Mutating an antibody Fv against a type 11 methyltransferase

The target is methyltransferase type 11 from Cytophagales, possibly a single domain of it: MVEVFKTNISRNHQAERMVILLRKAFPVYQVNFDLEDCDKILRVKTRNIAVDPDNIIQIFTDYGFKCEVLADTVHEV

We start from this Fv, numbered sequentially along each chain: VH: QVQLVQSGAEVKKPGASVKVSCKASGYTFDDYILHWVRQAPGQGLEWMGWIDPELDQTNFAQIFQGRVTLTRDTSISTAYMDLNRLKSDDTAVYYCARGLSIFIPYHPHAMAVWGAGTTVTVSS VL: DIQMTQSPSSLSASVGDRVTITCQASQDIRKNLNWYQQQPGKAPKLLIYDASSLHTGVPSRFSGSGSGTDFTFTISSLQPEDIGTYYCQQRRSGITFGGGTKLEIK

A model of the two together, with the target as the first chain:
Amino acid sequence: MVEVFKTNISRNHQAERMVILLRKAFPVYQVNFDLEDCDKILRVKTRNIAVDPDNIIQIFTDYGFKCEVLADTVHEV
Amino acid sequence: QVQLVQSGAEVKKPGASVKVSCKASGYTFDDYILHWVRQAPGQGLEWMGWIDPELDQTNFAQIFQGRVTLTRDTSISTAYMDLNRLKSDDTAVYYCARGLSIFIPYHPHAMAVWGAGTTVTVSS
Amino acid sequence: DIQMTQSPSSLSASVGDRVTITCQASQDIRKNLNWYQQQPGKAPKLLIYDASSLHTGVPSRFSGSGSGTDFTFTISSLQPEDIGTYYCQQRRSGITFGGGTKLEIK
């Protein structure tokens, strides 16, 4: 399962903080940023558990960042 | 076993500042968001802000921005709320409250554990 | 800023009655709403989180429902210990409490 998010994370240290928070909050998720992408991409991978994007978006909002699911992302169960 | 123990009542004059402490026990202090909520006499609950003790990250209600400071000392599992430039309408009971776990599911803003409250009276 | 309007502001009911309290958000908050009870002279107590999830140790006579802007809190059979003021709280954007509903037992 893979979910892809657009973010406004602009600096590496911000991404590192968010990775720490996301791994702590969601220990079964694999998370990676691609800050070279114009959308400042977050990728969230899981084995067999569906990703709940609202919880991910909420943690970004709580810490002063923006996060939204990218359009046209395919979900598989 | 999980407890939040708050400092004692305060009486202050207008223009002064107050610092309320909240000592946590029975859990890993760094793993939970702490909220501060106040209640004026006969009134409802008013959220002031929260702190993430691990990251020292804070968030405030707009009306308190610039007047409230939230801090913590992780070595003694204690959070602090400082409110400055006190006015008479700041007279209230001030609560600290711990959210649910920040782990899955993410619910740090459901306030599951509360201190007993600290009465702050602001009078001339 | 999201405003939360509770209704009624107060009510009085008998032991065994079904009690319903409503909460309305000024904009869509999905299911991001919590319910609390505050007995006189005590700190608030979490009852329900995320609209309908019962917090650990809370009796099953308490329930919550709704999504979007309209939320309902129900006590299926009122008990003497259920006195107090009930608050809803949104967590979608910032944090806002409703004005409270004072529940008295006849």

Every structure and every effect on binding that I describe is a computational prediction, not a measurement.

1. The likely effect of heavy-chain Trp50Asn is that predicted binding gets weaker. In the starting design, our first parent, this CDR-H2 tryptophan rests against the target's Asp62 and Tyr63. The mutant cannot be placed reliably on the target, so I can only infer that a small amide is a poor substitute for the broad indole ring. We keep the tryptophan.

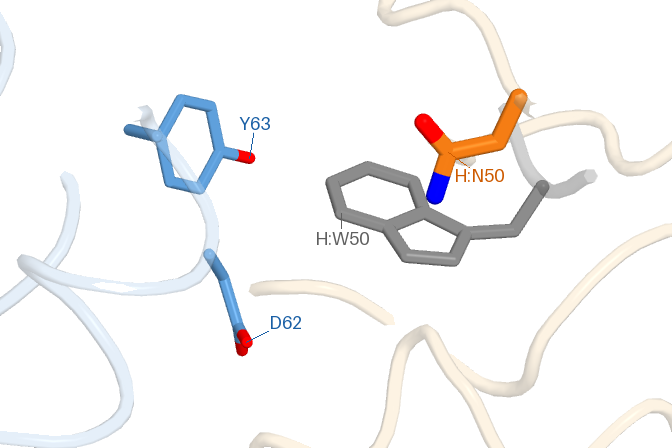
Heavy-chain Trp50Asn, with the old side chain in gray, the new one in orange, and target Asp62 and Tyr63 in blue. Only one of the repeated predictions is pictured each time, with dashes for its possible hydrogen bonds; the text goes by what most predictions agree on, which may be fewer bonds.

2. In the model, heavy-chain Trp50Tyr renders the binder less sticky toward the target. Tyrosine still has a ring to offer the target's Asp62 and Tyr63, yet again no trustworthy pose emerges. Being aromatic is apparently not enough, and the size or shape of the indole may matter. Trp50 stays.

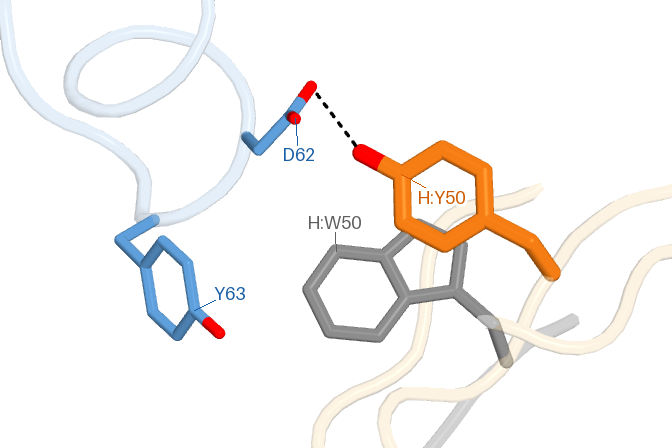
Heavy-chain Trp50Tyr beside target Asp62 and Tyr63.

3. Engagement of the target by the heavy-chain Ile104Phe mutant is predicted to stay about the same. This CDR-H3 isoleucine only grazes the target's Ala25. Phenylalanine reaches target Pro27, and its backbone hydrogen-bonds to the backbone of target Lys24 and Ala25. Meanwhile, heavy-chain Tyr106 loses contact with target Gln58, which may offset those gains. We leave the mutation behind.

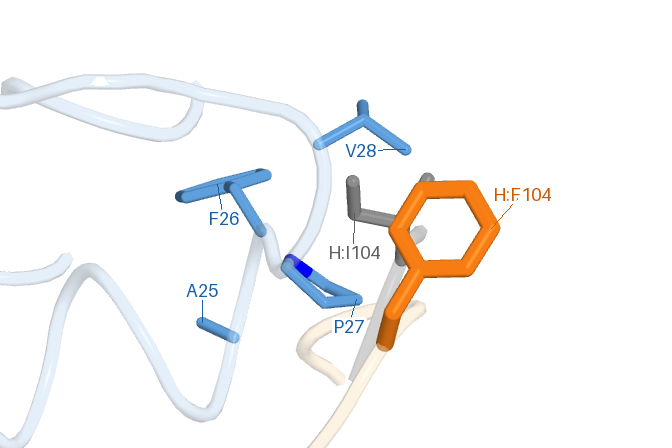
Heavy-chain Ile104Phe with target Ala25, Phe26, Pro27 and Val28.

4. I flag light-chain Asn32Tyr as making little difference to predicted affinity. In CDR-L1, the asparagine hardly meets the target's Gln58. Tyrosine lies against target Asp54, and light-chain Arg91 picks up a hydrogen bond to target Asn55. Added contacts evidently need not improve a design, and the parent is unchanged.

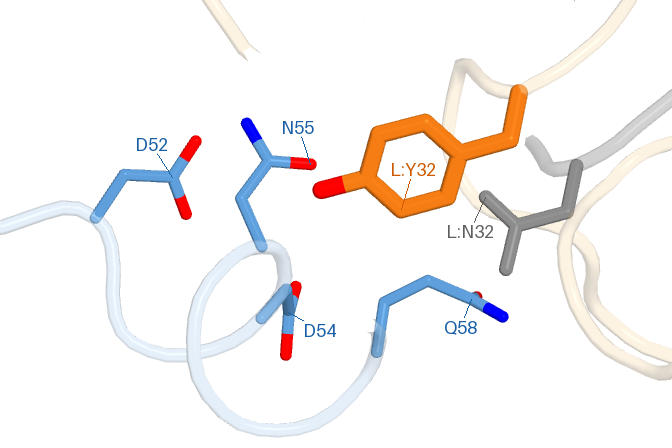
Light-chain Asn32Tyr with target Asp52, Asp54, Asn55 and Gln58.

5. Here's my read on heavy-chain Glu54Tyr: a large gain in predicted affinity. The CDR-H2 glutamate forms a salt bridge with the target's Lys24, whereas tyrosine settles against target His13 and Arg17. Other heavy-chain residues adjust: Asp30 gains a backbone hydrogen bond to target Arg17, Leu55 meets target His13, and Ile102 meets target Leu21, while Tyr106 leaves target Gln58. A ring plausibly suits the flat faces of histidine and arginine, though the wider rearrangement may contribute too. This mutant becomes the parent.

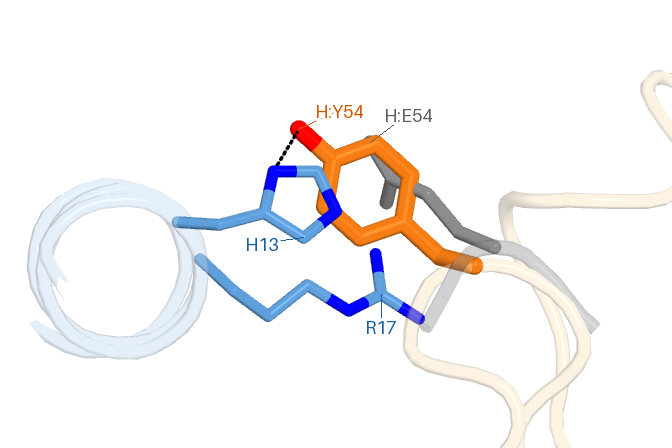
Heavy-chain Glu54Tyr near target His13 and Arg17, with the old binder laid onto the new pose.

6. For heavy-chain Asp52Ser, the computed binding outlook is strongly negative. In our new parent, this CDR-H2 aspartate forms a salt bridge with the target's Arg17 and touches its Tyr63. With serine, the model finds no dependable arrangement. Perhaps the side chain is too short to reach a polar partner across the interface. We keep Asp52.

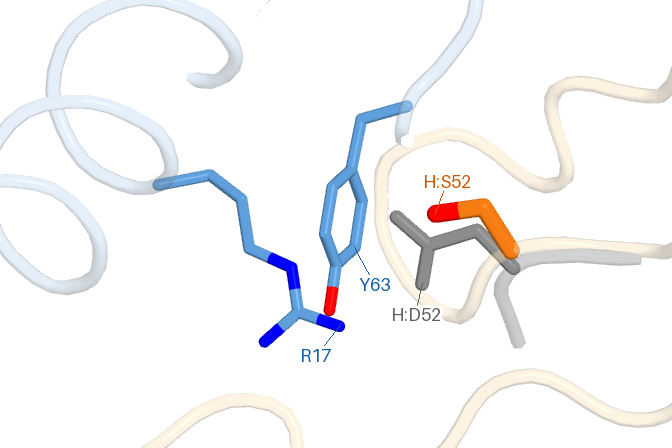
Heavy-chain Asp52Ser laid onto the parent's pose, with target Arg17 and Tyr63.

7. The expected effect of heavy-chain Ile102Leu is that binding gets much weaker. Isoleucine in CDR-H3 presses against the target's Leu21, but leucine only brushes target Lys24 and Ala25, and the binder shifts. New contacts appear, including heavy-chain Tyr54 with target Ile20. However, heavy-chain Asp30, Ile33 and Trp50 let go of target Arg17, Tyr63 and Gly64, respectively. Since the two side chains are isomers, I suspect that the position of the branch matters. Isoleucine stays.

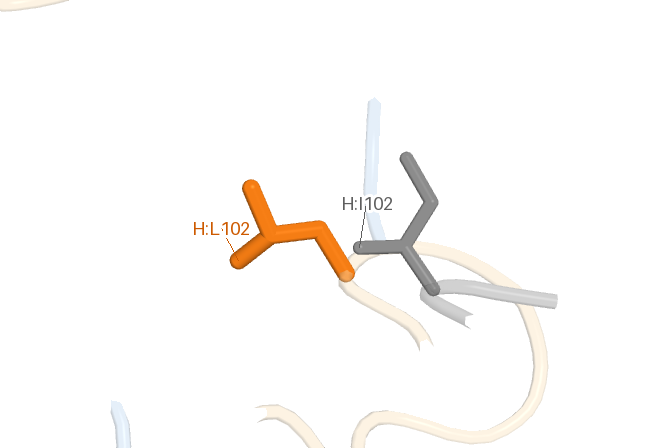
Heavy-chain Ile102Leu, with the old binder laid onto the new pose and no target residue near enough to draw.

8. As modelled, heavy-chain Asp52Asn leaves the binder about as sticky as before. The salt bridge to target Arg17 gives way to a hydrogen bond with the backbone of target Tyr63. Nearby, heavy-chain Tyr54 and Leu55 leave target His13 but gain backbone hydrogen bonds to target Arg17 and Gln14, respectively. Taken with the serine mutant, this suggests that size and hydrogen bonding matter more here than charge. The parent retains aspartate.

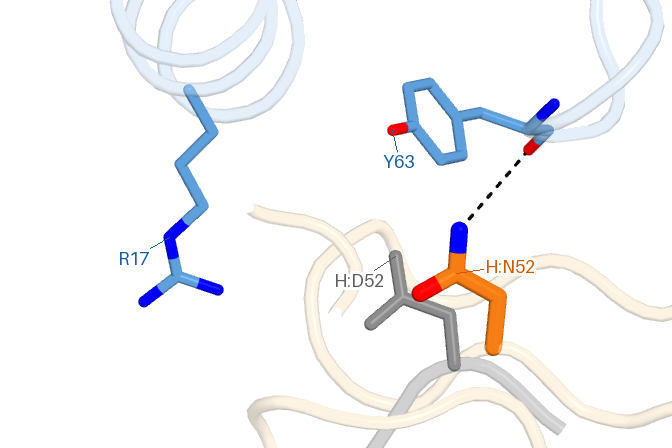
Heavy-chain Asp52Asn with target Arg17 and Tyr63.

9. Predicted engagement of the target by the heavy-chain His109Tyr mutant wanes sharply. This CDR-H3 histidine nestles against the target's Asp62 and hydrogen-bonds to its backbone. The mutant's placement is too uncertain to read contacts from. My inference is that the longer tyrosine cannot reproduce the geometry of that bond, and we keep histidine.

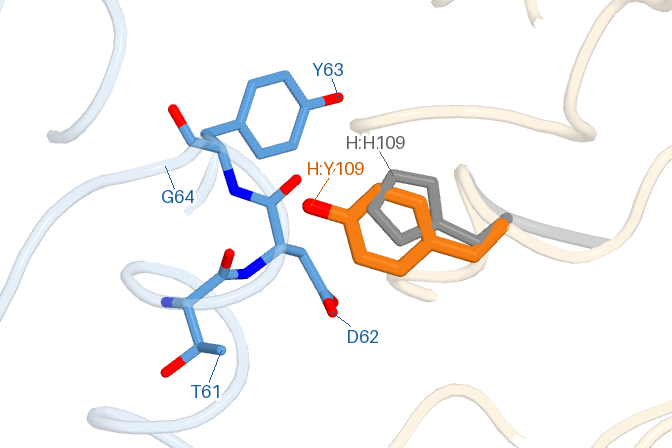
Heavy-chain His109Tyr laid onto the parent's pose, with target Thr61, Asp62, Tyr63 and Gly64.

10. I flag heavy-chain Leu55Arg for a large predicted loss of affinity. The CDR-H2 leucine sits among the target's His13, Gln14, Arg17 and Phe65. Arginine yields no convincing complex. It would bring a long, positively charged side chain close to target Arg17, so crowding and repulsion are both plausible causes. The mutation is dropped.

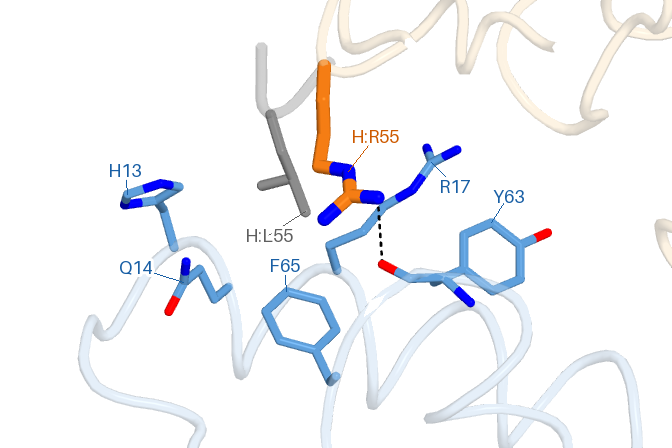
Heavy-chain Leu55Arg with target His13, Gln14, Arg17, Tyr63 and Phe65.

11. For heavy-chain Leu55Thr, the predicted binding outlook is negative. Threonine still touches the target's Gln14 and Arg17 but no longer reaches its His13 or Phe65. Farther away, light-chain Asn32 loses a hydrogen bond to target Gln58. Both mutations at this position point toward a need for leucine's nonpolar bulk, so leucine remains.

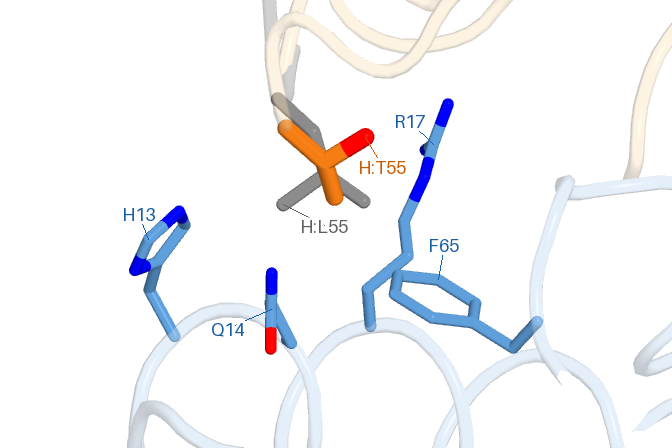
Heavy-chain Leu55Thr with target His13, Gln14, Arg17 and Phe65.

12. The likely effect of light-chain Arg91Leu is that modelled binding gets far weaker. This CDR-L3 arginine makes a salt bridge with the target's Asp62 and a backbone hydrogen bond to its Gln58. Leucine merely skims Gln58. The neighbouring light-chain Arg92 also loses its salt bridge to target Asp54, and heavy-chain Tyr106 comes off target Tyr63. The charge pair may therefore steady this whole region. We keep Arg91.

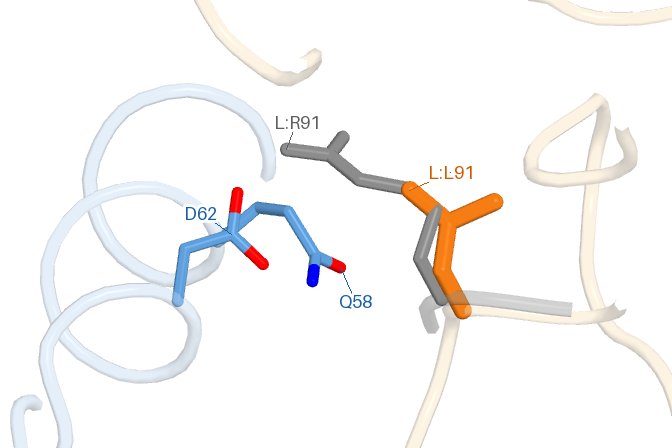
Light-chain Arg91Leu with target Gln58 and Asp62.

13. The computed effect of heavy-chain Tyr54His is that binding gets neither clearly stronger nor weaker. Histidine stays against the target's Arg17 but gives up target His13, and heavy-chain Leu55 loses touch with target Gln14. This suggests that a ring against Arg17 is the useful feature and that the tyrosine hydroxyl is dispensable. We carry on with Tyr54.

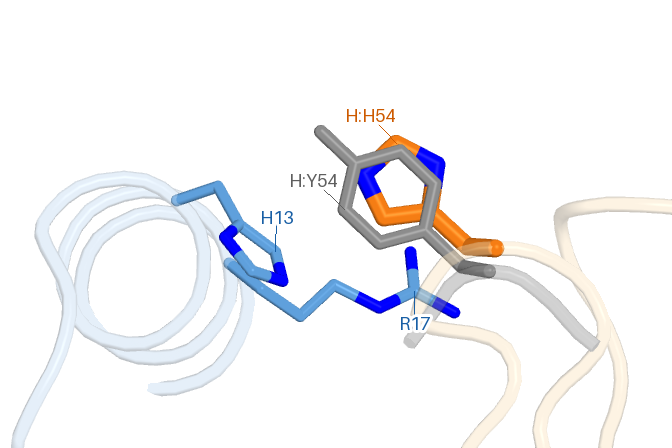
Heavy-chain Tyr54His beside target His13 and Arg17.

14. In the prediction, light-chain Arg92Met renders the binder less sticky toward the target. Methionine preserves this CDR-L3 residue's backbone hydrogen bond to target Gln58, but loses the other hydrogen bond to it and the salt bridge with target Asp54. Light-chain Arg30 gains a hydrogen bond to the same glutamine, apparently without making up the difference. A long side chain seems insufficient without arginine's charged tip, so Arg92 stays.

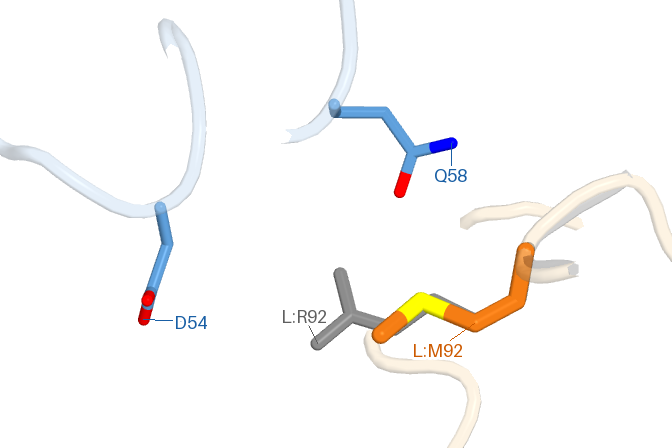
Light-chain Arg92Met with target Asp54 and Gln58.

15. Engagement of the target by the heavy-chain His109Asp mutant is predicted to fall steeply. Where histidine holds the target's Asp62, aspartate finds no lasting contact. The binder moves, and despite some new contacts, heavy-chain Asp30, Ile33 and Trp50 lose the same partners as in the Ile102Leu mutant. Repulsion from Asp62 may contribute, but neutral tyrosine also fares badly, so histidine's particular fit is the likelier common explanation. The parent stands.

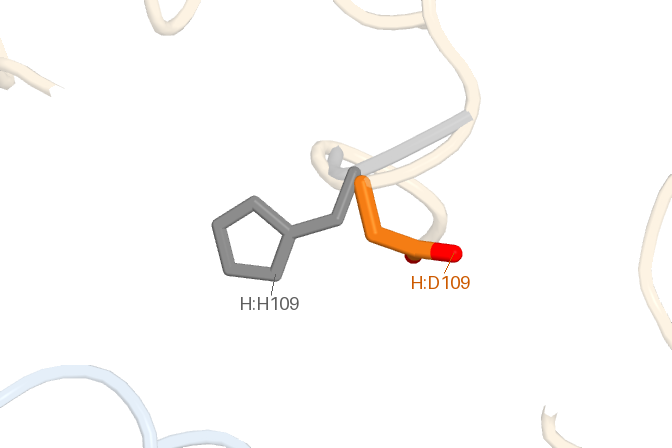
Heavy-chain His109Asp, with the old binder laid onto the new pose and no target residue close enough to show.

16. I flag heavy-chain Tyr106Leu for a predicted gain in affinity. The CDR-H3 tyrosine lies against the target's Ile59 and Tyr63. Leucine keeps Ile59 and trades Tyr63 for target Ala25, while heavy-chain Asp52 also loses its contact with Tyr63. A compact aliphatic side chain may fit better between these nonpolar helix residues, Ala25 and Ile59. This mutant becomes the parent.

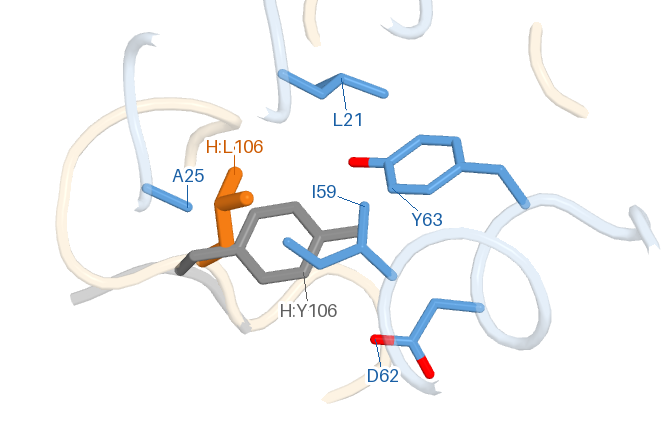
Heavy-chain Tyr106Leu with target Leu21, Ala25, Ile59, Asp62 and Tyr63.

17. Here's my read on heavy-chain Asp31Asn: probably no real difference in computed affinity. The CDR-H1 aspartate makes only glancing contact with the target's Arg17, and asparagine has no consistent partner. The position seems too peripheral for its charge to count for much. We keep aspartate.

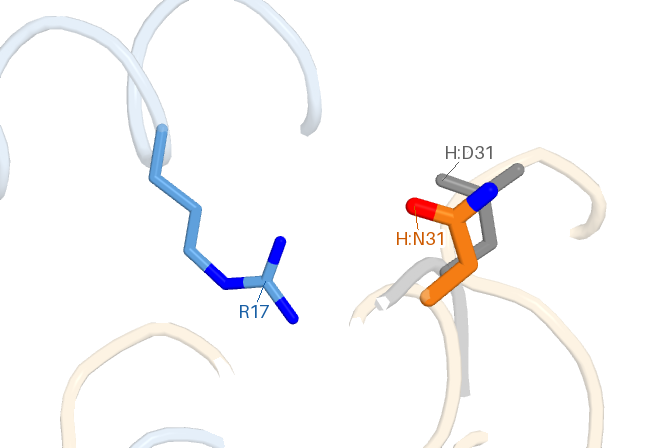
Heavy-chain Asp31Asn near target Arg17.

The best design overall carries heavy-chain Glu54Tyr and Tyr106Leu: VH: QVQLVQSGAEVKKPGASVKVSCKASGYTFDDYILHWVRQAPGQGLEWMGWIDPYLDQTNFAQIFQGRVTLTRDTSISTAYMDLNRLKSDDTAVYYCARGLSIFIPLHPHAMAVWGAGTTVTVSS VL: DIQMTQSPSSLSASVGDRVTITCQASQDIRKNLNWYQQQPGKAPKLLIYDASSLHTGVPSRFSGSGSGTDFTFTISSLQPEDIGTYYCQQRRSGITFGGGTKLEIK

It is predicted to bind far better than the starting design, although confidence in its modelled interface is only moderate.

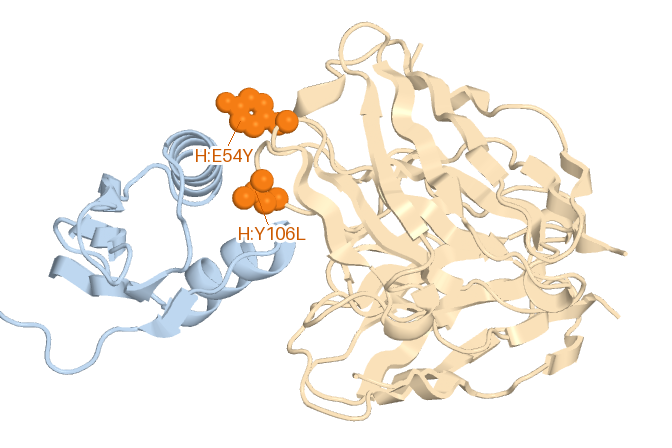
The whole final complex, with the target in pale blue, the binder in pale orange, and the side chains that differ from the start as orange spheres.

So what does this target want? Around its His13 and Arg17, the predictions favor a ring at heavy-chain position 54, either tyrosine or histidine, with leucine at 55 and aspartate or asparagine at 52. For its nonpolar surfaces, they favor closely matched heavy-chain shapes: Trp50 against target Tyr63, Ile102 against target Leu21, and Leu106 between target Ala25 and Ile59. On its acidic side, they favor heavy-chain His109 bonded to the backbone of target Asp62, with light-chain Arg91 and Arg92 pairing with target Asp62 and Asp54, respectively.

The predictions argue against swapping those light-chain arginines for nonpolar residues. In the heavy chain, they disfavor shrinking Trp50, cutting position 52 down to serine, putting arginine or threonine at 55, and replacing His109 with tyrosine or aspartate. They also call for care with mutations that look conservative, since even leucine cannot stand in for heavy-chain Ile102.